Editing a minibinder against transcription factor E

The starting design is an 82-residue helical minibinder that lays its second and fourth helices across the HTH TFE/IIEalpha-type domain of transcription factor E from Staphylothermus marinus.

Target: MYGEKAKKVLLHIIRSGGIVAEETLGKDIGMKSNEARKILQQLADEAILRYKTGRVGDKTLHLWILNIDQIE

Starting design: PSKYAKLLRKKYSRIMKKEAKKSGLRGLLYDAADEAVKEKSDEDVLAAAKGPGSSRAEFLKSLLYIAFGEIVDEADEEIKSS

A model of the two together, with the target as the first chain:
Amino acid sequence: MYGEKAKKVLLHIIRSGGIVAEETLGKDIGMKSNEARKILQQLADEAILRYKTGRVGDKTLHLWILNIDQIE
Amino acid sequence: PSKYAKLLRKKYSRIMKKEAKKSGLRGLLYDAADEAVKEKSDEDVLAAAKGPGSSRAEFLKSLLYIAFGEIVDEADEEIKSS
Repeated sequence: MYGEKAKKVLLHIIRSGGIVAEETLGKDIGMKSNEARKILQQLADEAILRYKTGRVGDKTLHLWILNIDQIE
Repeated sequence: PSKYAKLLRKKYSRIMKKEAKKSGLRGLLYDAADEAVKEKSDEDVLAAAKGPGSSRAEFLKSLLYIAFGEIVDEADEEIKSS
């Protein structure tokens, strides 16, 4: 169930240079925000992604970053 | 040169698909990276292929660097400077 959607998320992250903002990901790939967040968290639980907060002006962004060091 | 790049793409795709079968969500990473490499130029593929040689982990990293284009650290710096 998650396989096809998880691949879609990963492909988008890779095409985006290895980082995405949670706030735009669902819109960009046509996925509901809570569904996208669930997939992102599952990927982070496996150490495929890492989570980081970033700031743009006064706004805090929820960033998900490919954990390339875990390829070893 | 394009013939060599074609052979490298086939070899690397086969390896990535093999890794995709071994790992659950981690396998999906390799599957997605394999698909993303199709969008890269032969020059990008050839540049990555001159990577580390014998270590499988370093070899797979080279393929993911082809797929990425840019590294995460640059995006982090943009956010702080904005």

Binder Leu29, Ala32 and Phe68 cover a hydrophobic patch formed by target Leu10, Leu11, Ile14, Leu66 and Ile68. Beside it, binder Asp31, Glu35 and Glu39 form salt bridges with target Lys7 and Arg15. All structures and effects of edits here come from computational predictions of the interface, not from measurements. Each design is built on the best one so far, called the parent.

1. A32V, A36L and A67W enlarge three alanines. In binder helix 2, Ala32 rests on target Leu10 and Leu11, and Ala36 on target Ile14, which binder Ala67 grazes from helix 4. In this binder, the edits reduce predicted binding. No reliable pose emerges, possibly because at least one site lacks room.

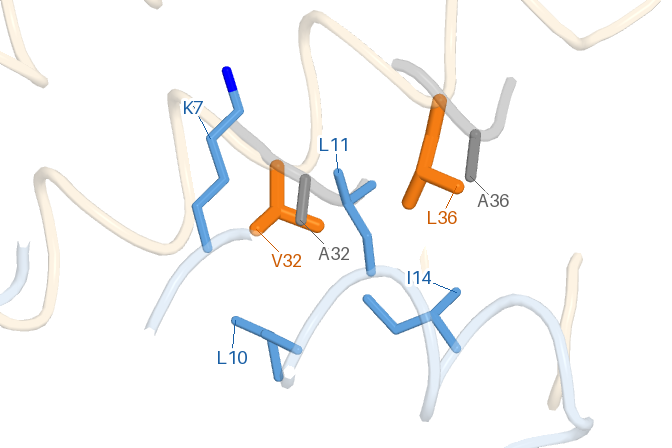
A32V and A36L near target Lys7, Leu10, Leu11 and Ile14, with old side chains gray, new ones orange and target residues blue. Here and below, any dashes link polar atoms that lie close in one sampled model; the text follows the consensus of the predictions, so the two can differ.

2. F68M replaces a helix 4 ring lying against target Ile14, Leu66 and Ile68, while S82Q changes the last residue, which brushes target Val56. The variant is a keeper, predicted to bind better, and becomes the parent. Binder Met68 retains the ring's partners and adds target Gly17 and Gly18, whereas Gln82 has no stable contact. A flexible chain may fit this patch better, though this pair cannot separate the edits.

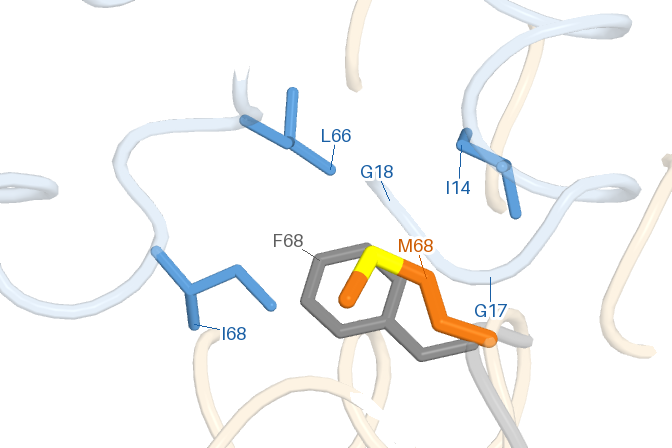
F68M among target Ile14, Gly17, Gly18, Leu66 and Ile68.

3. L28Q, D31Y and L64Y replace, respectively, a contact with target Gly3, a salt bridge to target Lys7 and a contact with target Ile71. If the binder takes on all three, its engagement is expected to be severely impaired. It cannot be placed confidently. Losing a charge pair along with two leucines is a plausible cause.

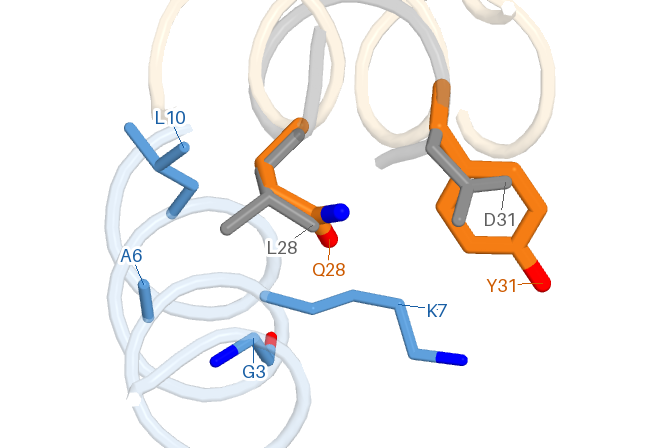
L28Q and D31Y near target Gly3, Ala6, Lys7 and Leu10.

4. Q82M changes the binder's terminal glutamine, which has no lasting partner. Set against the parent, its predicted affinity comes out slightly ahead, so the edit is carried forward. The methionine finds no lasting partner either, and the contacts do not explain the gain.

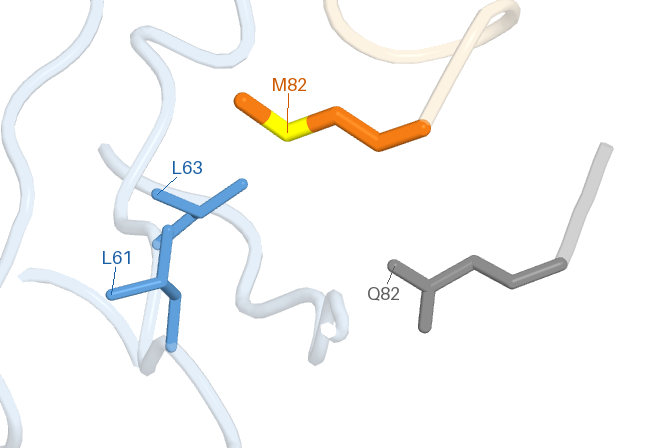
Q82M near target Leu61 and Leu63, with the old binder laid onto the new pose.

5. K61R alters a helix 4 lysine that touches target Ile68 and pairs with target Asp69. In this binder, the edit probably reduces predicted binding, and the parent stays. Arginine contacts target Ile68 and Ile71 and hydrogen-bonds to the latter's backbone. However, the salt bridge goes and binder Met68 leaves target Ile14, which may offset those gains in this parent.

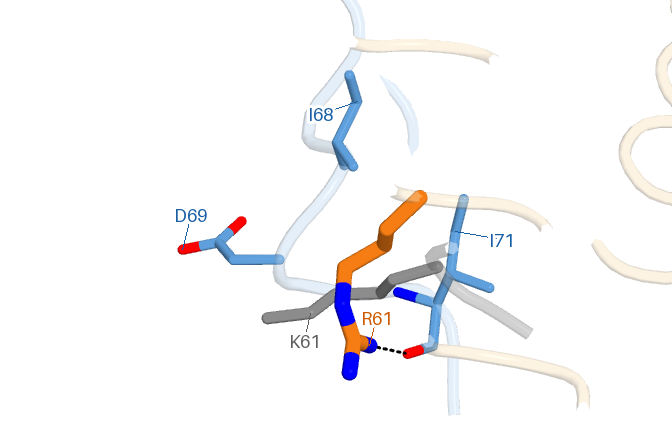
K61R beside target Ile68, Asp69 and Ile71.

6. Y30F removes the hydroxyl from a helix 2 ring touching target Ile71, while K80R in helix 5 and M82Q change residues without stable contacts. This variant is predicted to bind better and is kept as the parent. Binder Arg80 hydrogen-bonds to the backbone of target Gly17 and leans on target Ile19. Binder Phe30 has no steady partner, and Gln82 only grazes target Lys52. The arginine's hold on the target may help, but it is not tested alone.

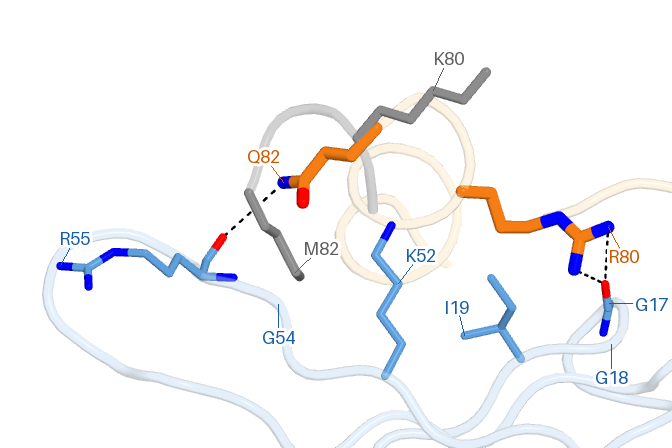
K80R and M82Q near target Gly17, Ile19 and Lys52, with the old binder overlaid on the new pose.

7. R26I replaces a helix 2 arginine resting on target Ile48. With this edit, modelled engagement will likely be impaired. Isoleucine hardly reaches that residue, and binder Leu60 loses target Ile71. A short, branched side chain seems a poor substitute for a long, polar one.

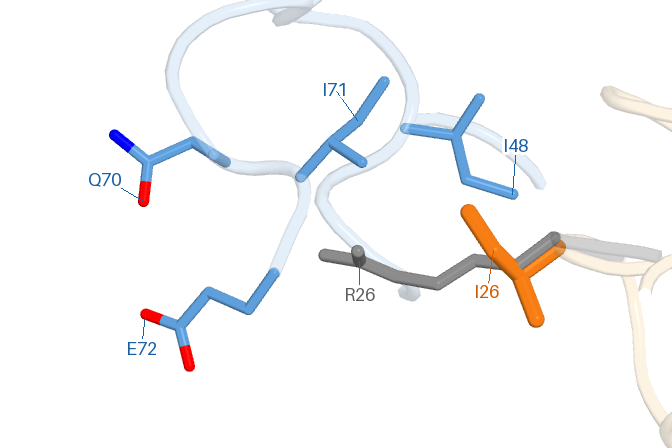
R26I near target Ile48, Gln70, Ile71 and Glu72.

8. I79F puts a ring in helix 5, where isoleucine touches target Ile19. Its computed affinity comes out about even with the parent, which stays. Phenylalanine keeps that contact and adds target Lys52 and Leu63. Binder Asp73 and Asp76 also approach target Asp69, so repulsion may cancel the extra packing, or this site may matter little.

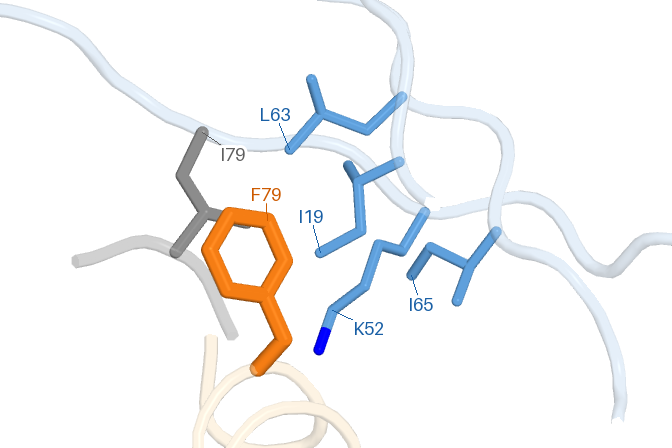
I79F near target Ile19, Lys52, Leu63 and Ile65, with the old binder overlaid on the new pose.

9. R26L, Y65F and R80K change the binder's contacts with target Ile48, with target Ile68, and with target Gly17 and Ile19, respectively. Together they reduce predicted binding. Binder Leu26 still meets target Ile48, but binder Phe65 and Lys80 hold no steady contacts. Each edit removes hydrogen-bonding capacity, and any could contribute.

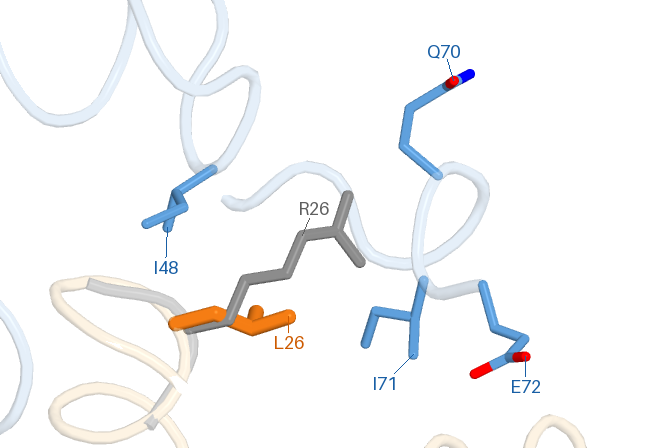
R26L near target Ile48, Gln70, Ile71 and Glu72.

10. I79W places a larger ring at the helix 5 contact with target Ile19. The prediction is no real gain, no real loss, and the parent stays. Tryptophan only skims target Lys52, while binder Glu77 gains a salt bridge to target Arg50. The isoleucine's packing appears dispensable.

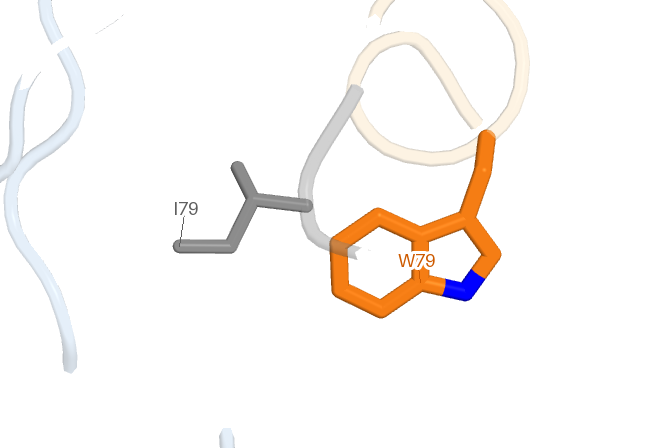
I79W with the old binder overlaid on the new pose and no target residue close enough to draw.

11. R26M swaps the arginine on target Ile48 for a flexible, uncharged chain. If the binder takes this on, engagement is expected to suffer. Methionine settles on target Gln70 instead. Since isoleucine also falls short, arginine's charge or hydrogen bonding probably matters near target Glu46 and Glu72.

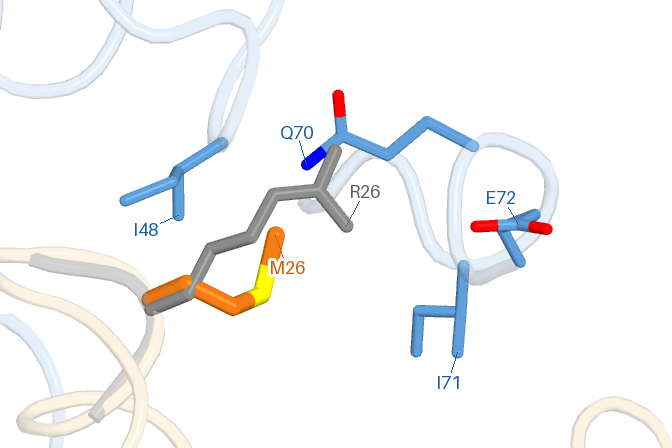
R26M near target Ile48, Gln70, Ile71 and Glu72.

12. L60Y replaces a helix 4 leucine that meets target Ile71. Against the parent, predicted affinity comes out behind. Tyrosine lies on target Glu72, which binder Ala57 no longer touches. The bulky ring may displace its neighbour while giving up a well-matched hydrophobic contact.

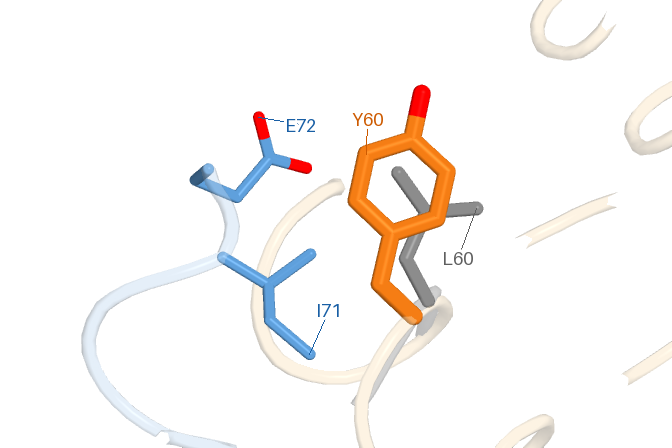
L60Y beside target Ile71 and Glu72.

13. L25W changes a helix 2 leucine seated on target Gln42, Leu43 and Glu46, while A33M and D76G change residues that graze target Ile14 and Ile19, respectively. In this binder, the set weakens computed binding. Binder Trp25 moves to target Ile48, Gln70 and Ile71, the methionine gains nothing, and the glycine has no stable contact. Binder Leu29 also loses target Leu10. Tryptophan may not fit the leucine's seat, and glycine may loosen helix 5.

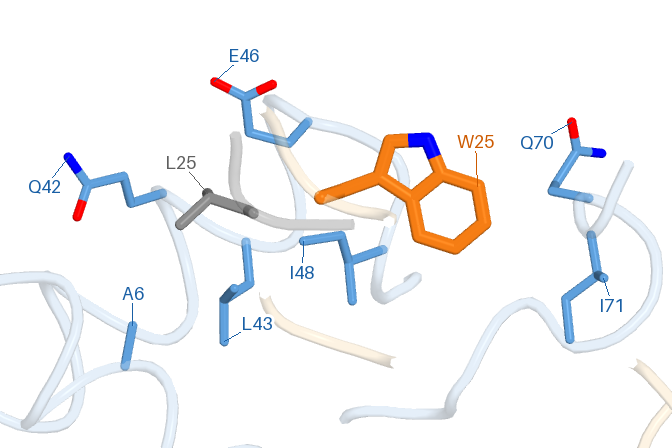
L25W near target Gln42, Leu43, Glu46, Ile48, Gln70 and Ile71.

14. L28Y, A36M and R80M alter a leucine on target Gly3, an alanine just reaching target Leu11 and Ile14, and the arginine bonded to target Gly17. This variant is one to drop, as it is predicted to bind worse. Binder Tyr28 spreads onto target Ala6 and Lys7, and binder Met36 covers target Leu11, Ile14 and Arg15, but binder Met80 disengages. The added bulk may not repay the lost hydrogen bond, or may itself crowd helix 2.

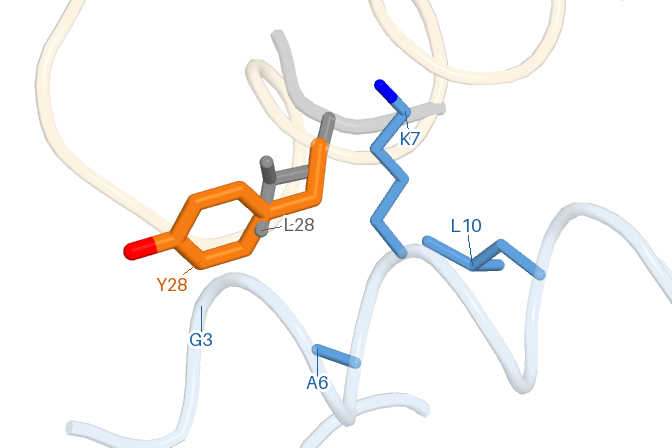
L28Y near target Gly3, Ala6, Lys7 and Leu10.

15. K61R, I66L and I79Y come together. Binder Lys61 now touches target Ile68, Asp69 and Ile71, binder Ile66 in helix 4 has no stable partner, and binder Ile79 meets target Ile19. With these edits, engagement is predicted to be greatly enhanced, and this becomes the parent. Binder Arg61 keeps the lysine's partners and hydrogen-bonds to the backbone of target Ile71, while the other new residues make no steady contact. K61R alone looks probably harmful in design 5, so the gain presumably depends on the accompanying edits or the changed parent.

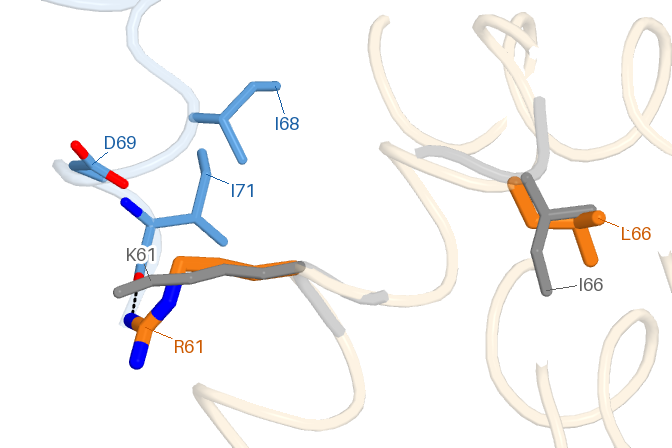
K61R and I66L with target Ile68, Asp69 and Ile71.

16. K6R changes a helix 1 lysine with no regular target contact. Modelled affinity comes out roughly even, and the edit is not kept. Arginine also stays off the target, which likely explains the indifference despite some contact shifts elsewhere.

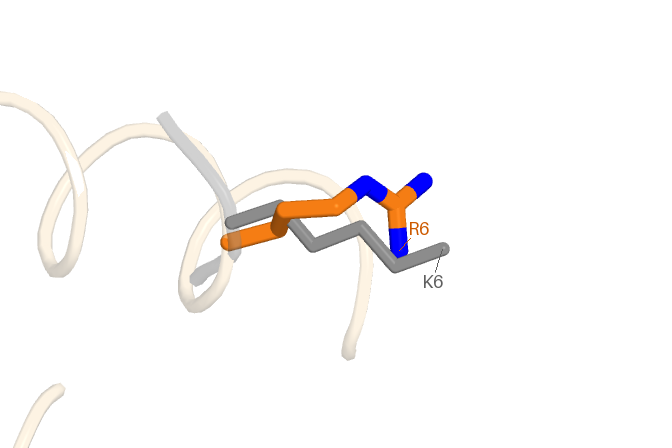
K6R, with no target residue close enough to draw.

17. M68F restores the original ring where methionine touches target Ile14, Gly17, Leu66 and Ile68. In this binder, the edit sharply reduces predicted binding, leaving no dependable pose. This isolates methionine's value, plausibly its ability to bend into the patch. The starting design does dock with phenylalanine, so the size of the penalty probably depends on context.

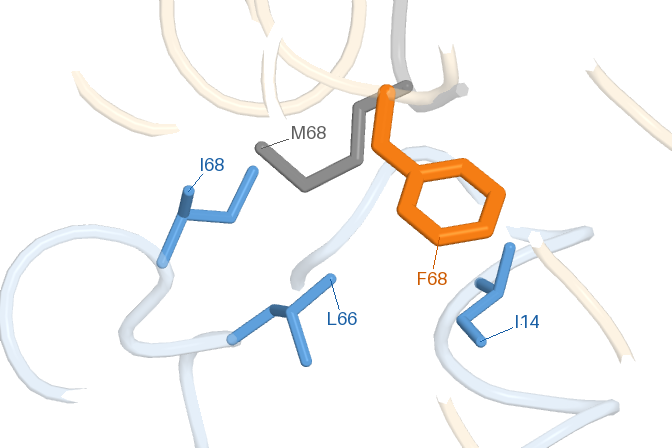
M68F near target Ile14, Leu66 and Ile68, with the old binder overlaid on the new pose.

The best overall is design 15, which has a confidently modelled interface and is predicted to bind far better than the start. It carries Y30F, K61R, I66L, F68M, I79Y, K80R and S82Q.

Final design: PSKYAKLLRKKYSRIMKKEAKKSGLRGLLFDAADEAVKEKSDEDVLAAAKGPGSSRAEFLRSLLYLAMGEIVDEADEEYRSQ

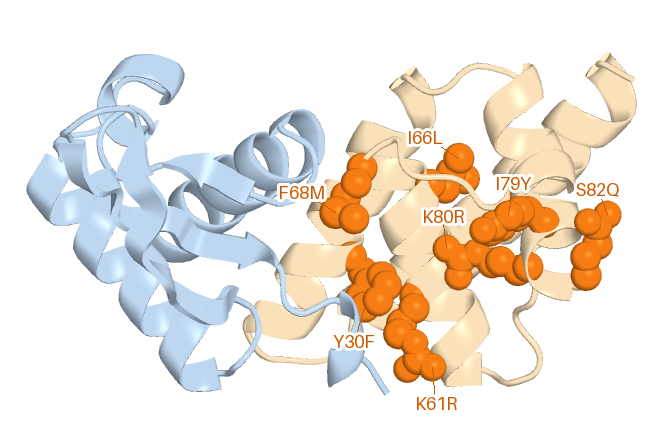
The final complex, with the target pale blue, the binder pale orange and side chains that differ from the start as orange spheres.

Against this target, the predictions favor a mostly aliphatic face on binder helices 2 and 4. Flexible Met68 is the clearest preference, fitting among target Ile14, Gly17, Leu66 and Ile68. Binder leucines 25, 28, 29 and 64, small Ala32, and aromatic Phe30 and Tyr65 extend that face, while binder Asp31, Glu35 and Glu39 complement target Lys7 and Arg15. Support for these comes from modelled contacts and combined edits only.

Arginine is preferred over the hydrophobic residues tried at binder position 26. Arginines at binder positions 61 and 80 can reach the target backbone, though their apparent benefit comes only alongside other edits. Binder position 79 tolerates several aromatics. The predictions argue against phenylalanine at binder position 68 and tyrosine at 60 and, less directly, against adding bulk along helix 2 or removing its acid at position 31.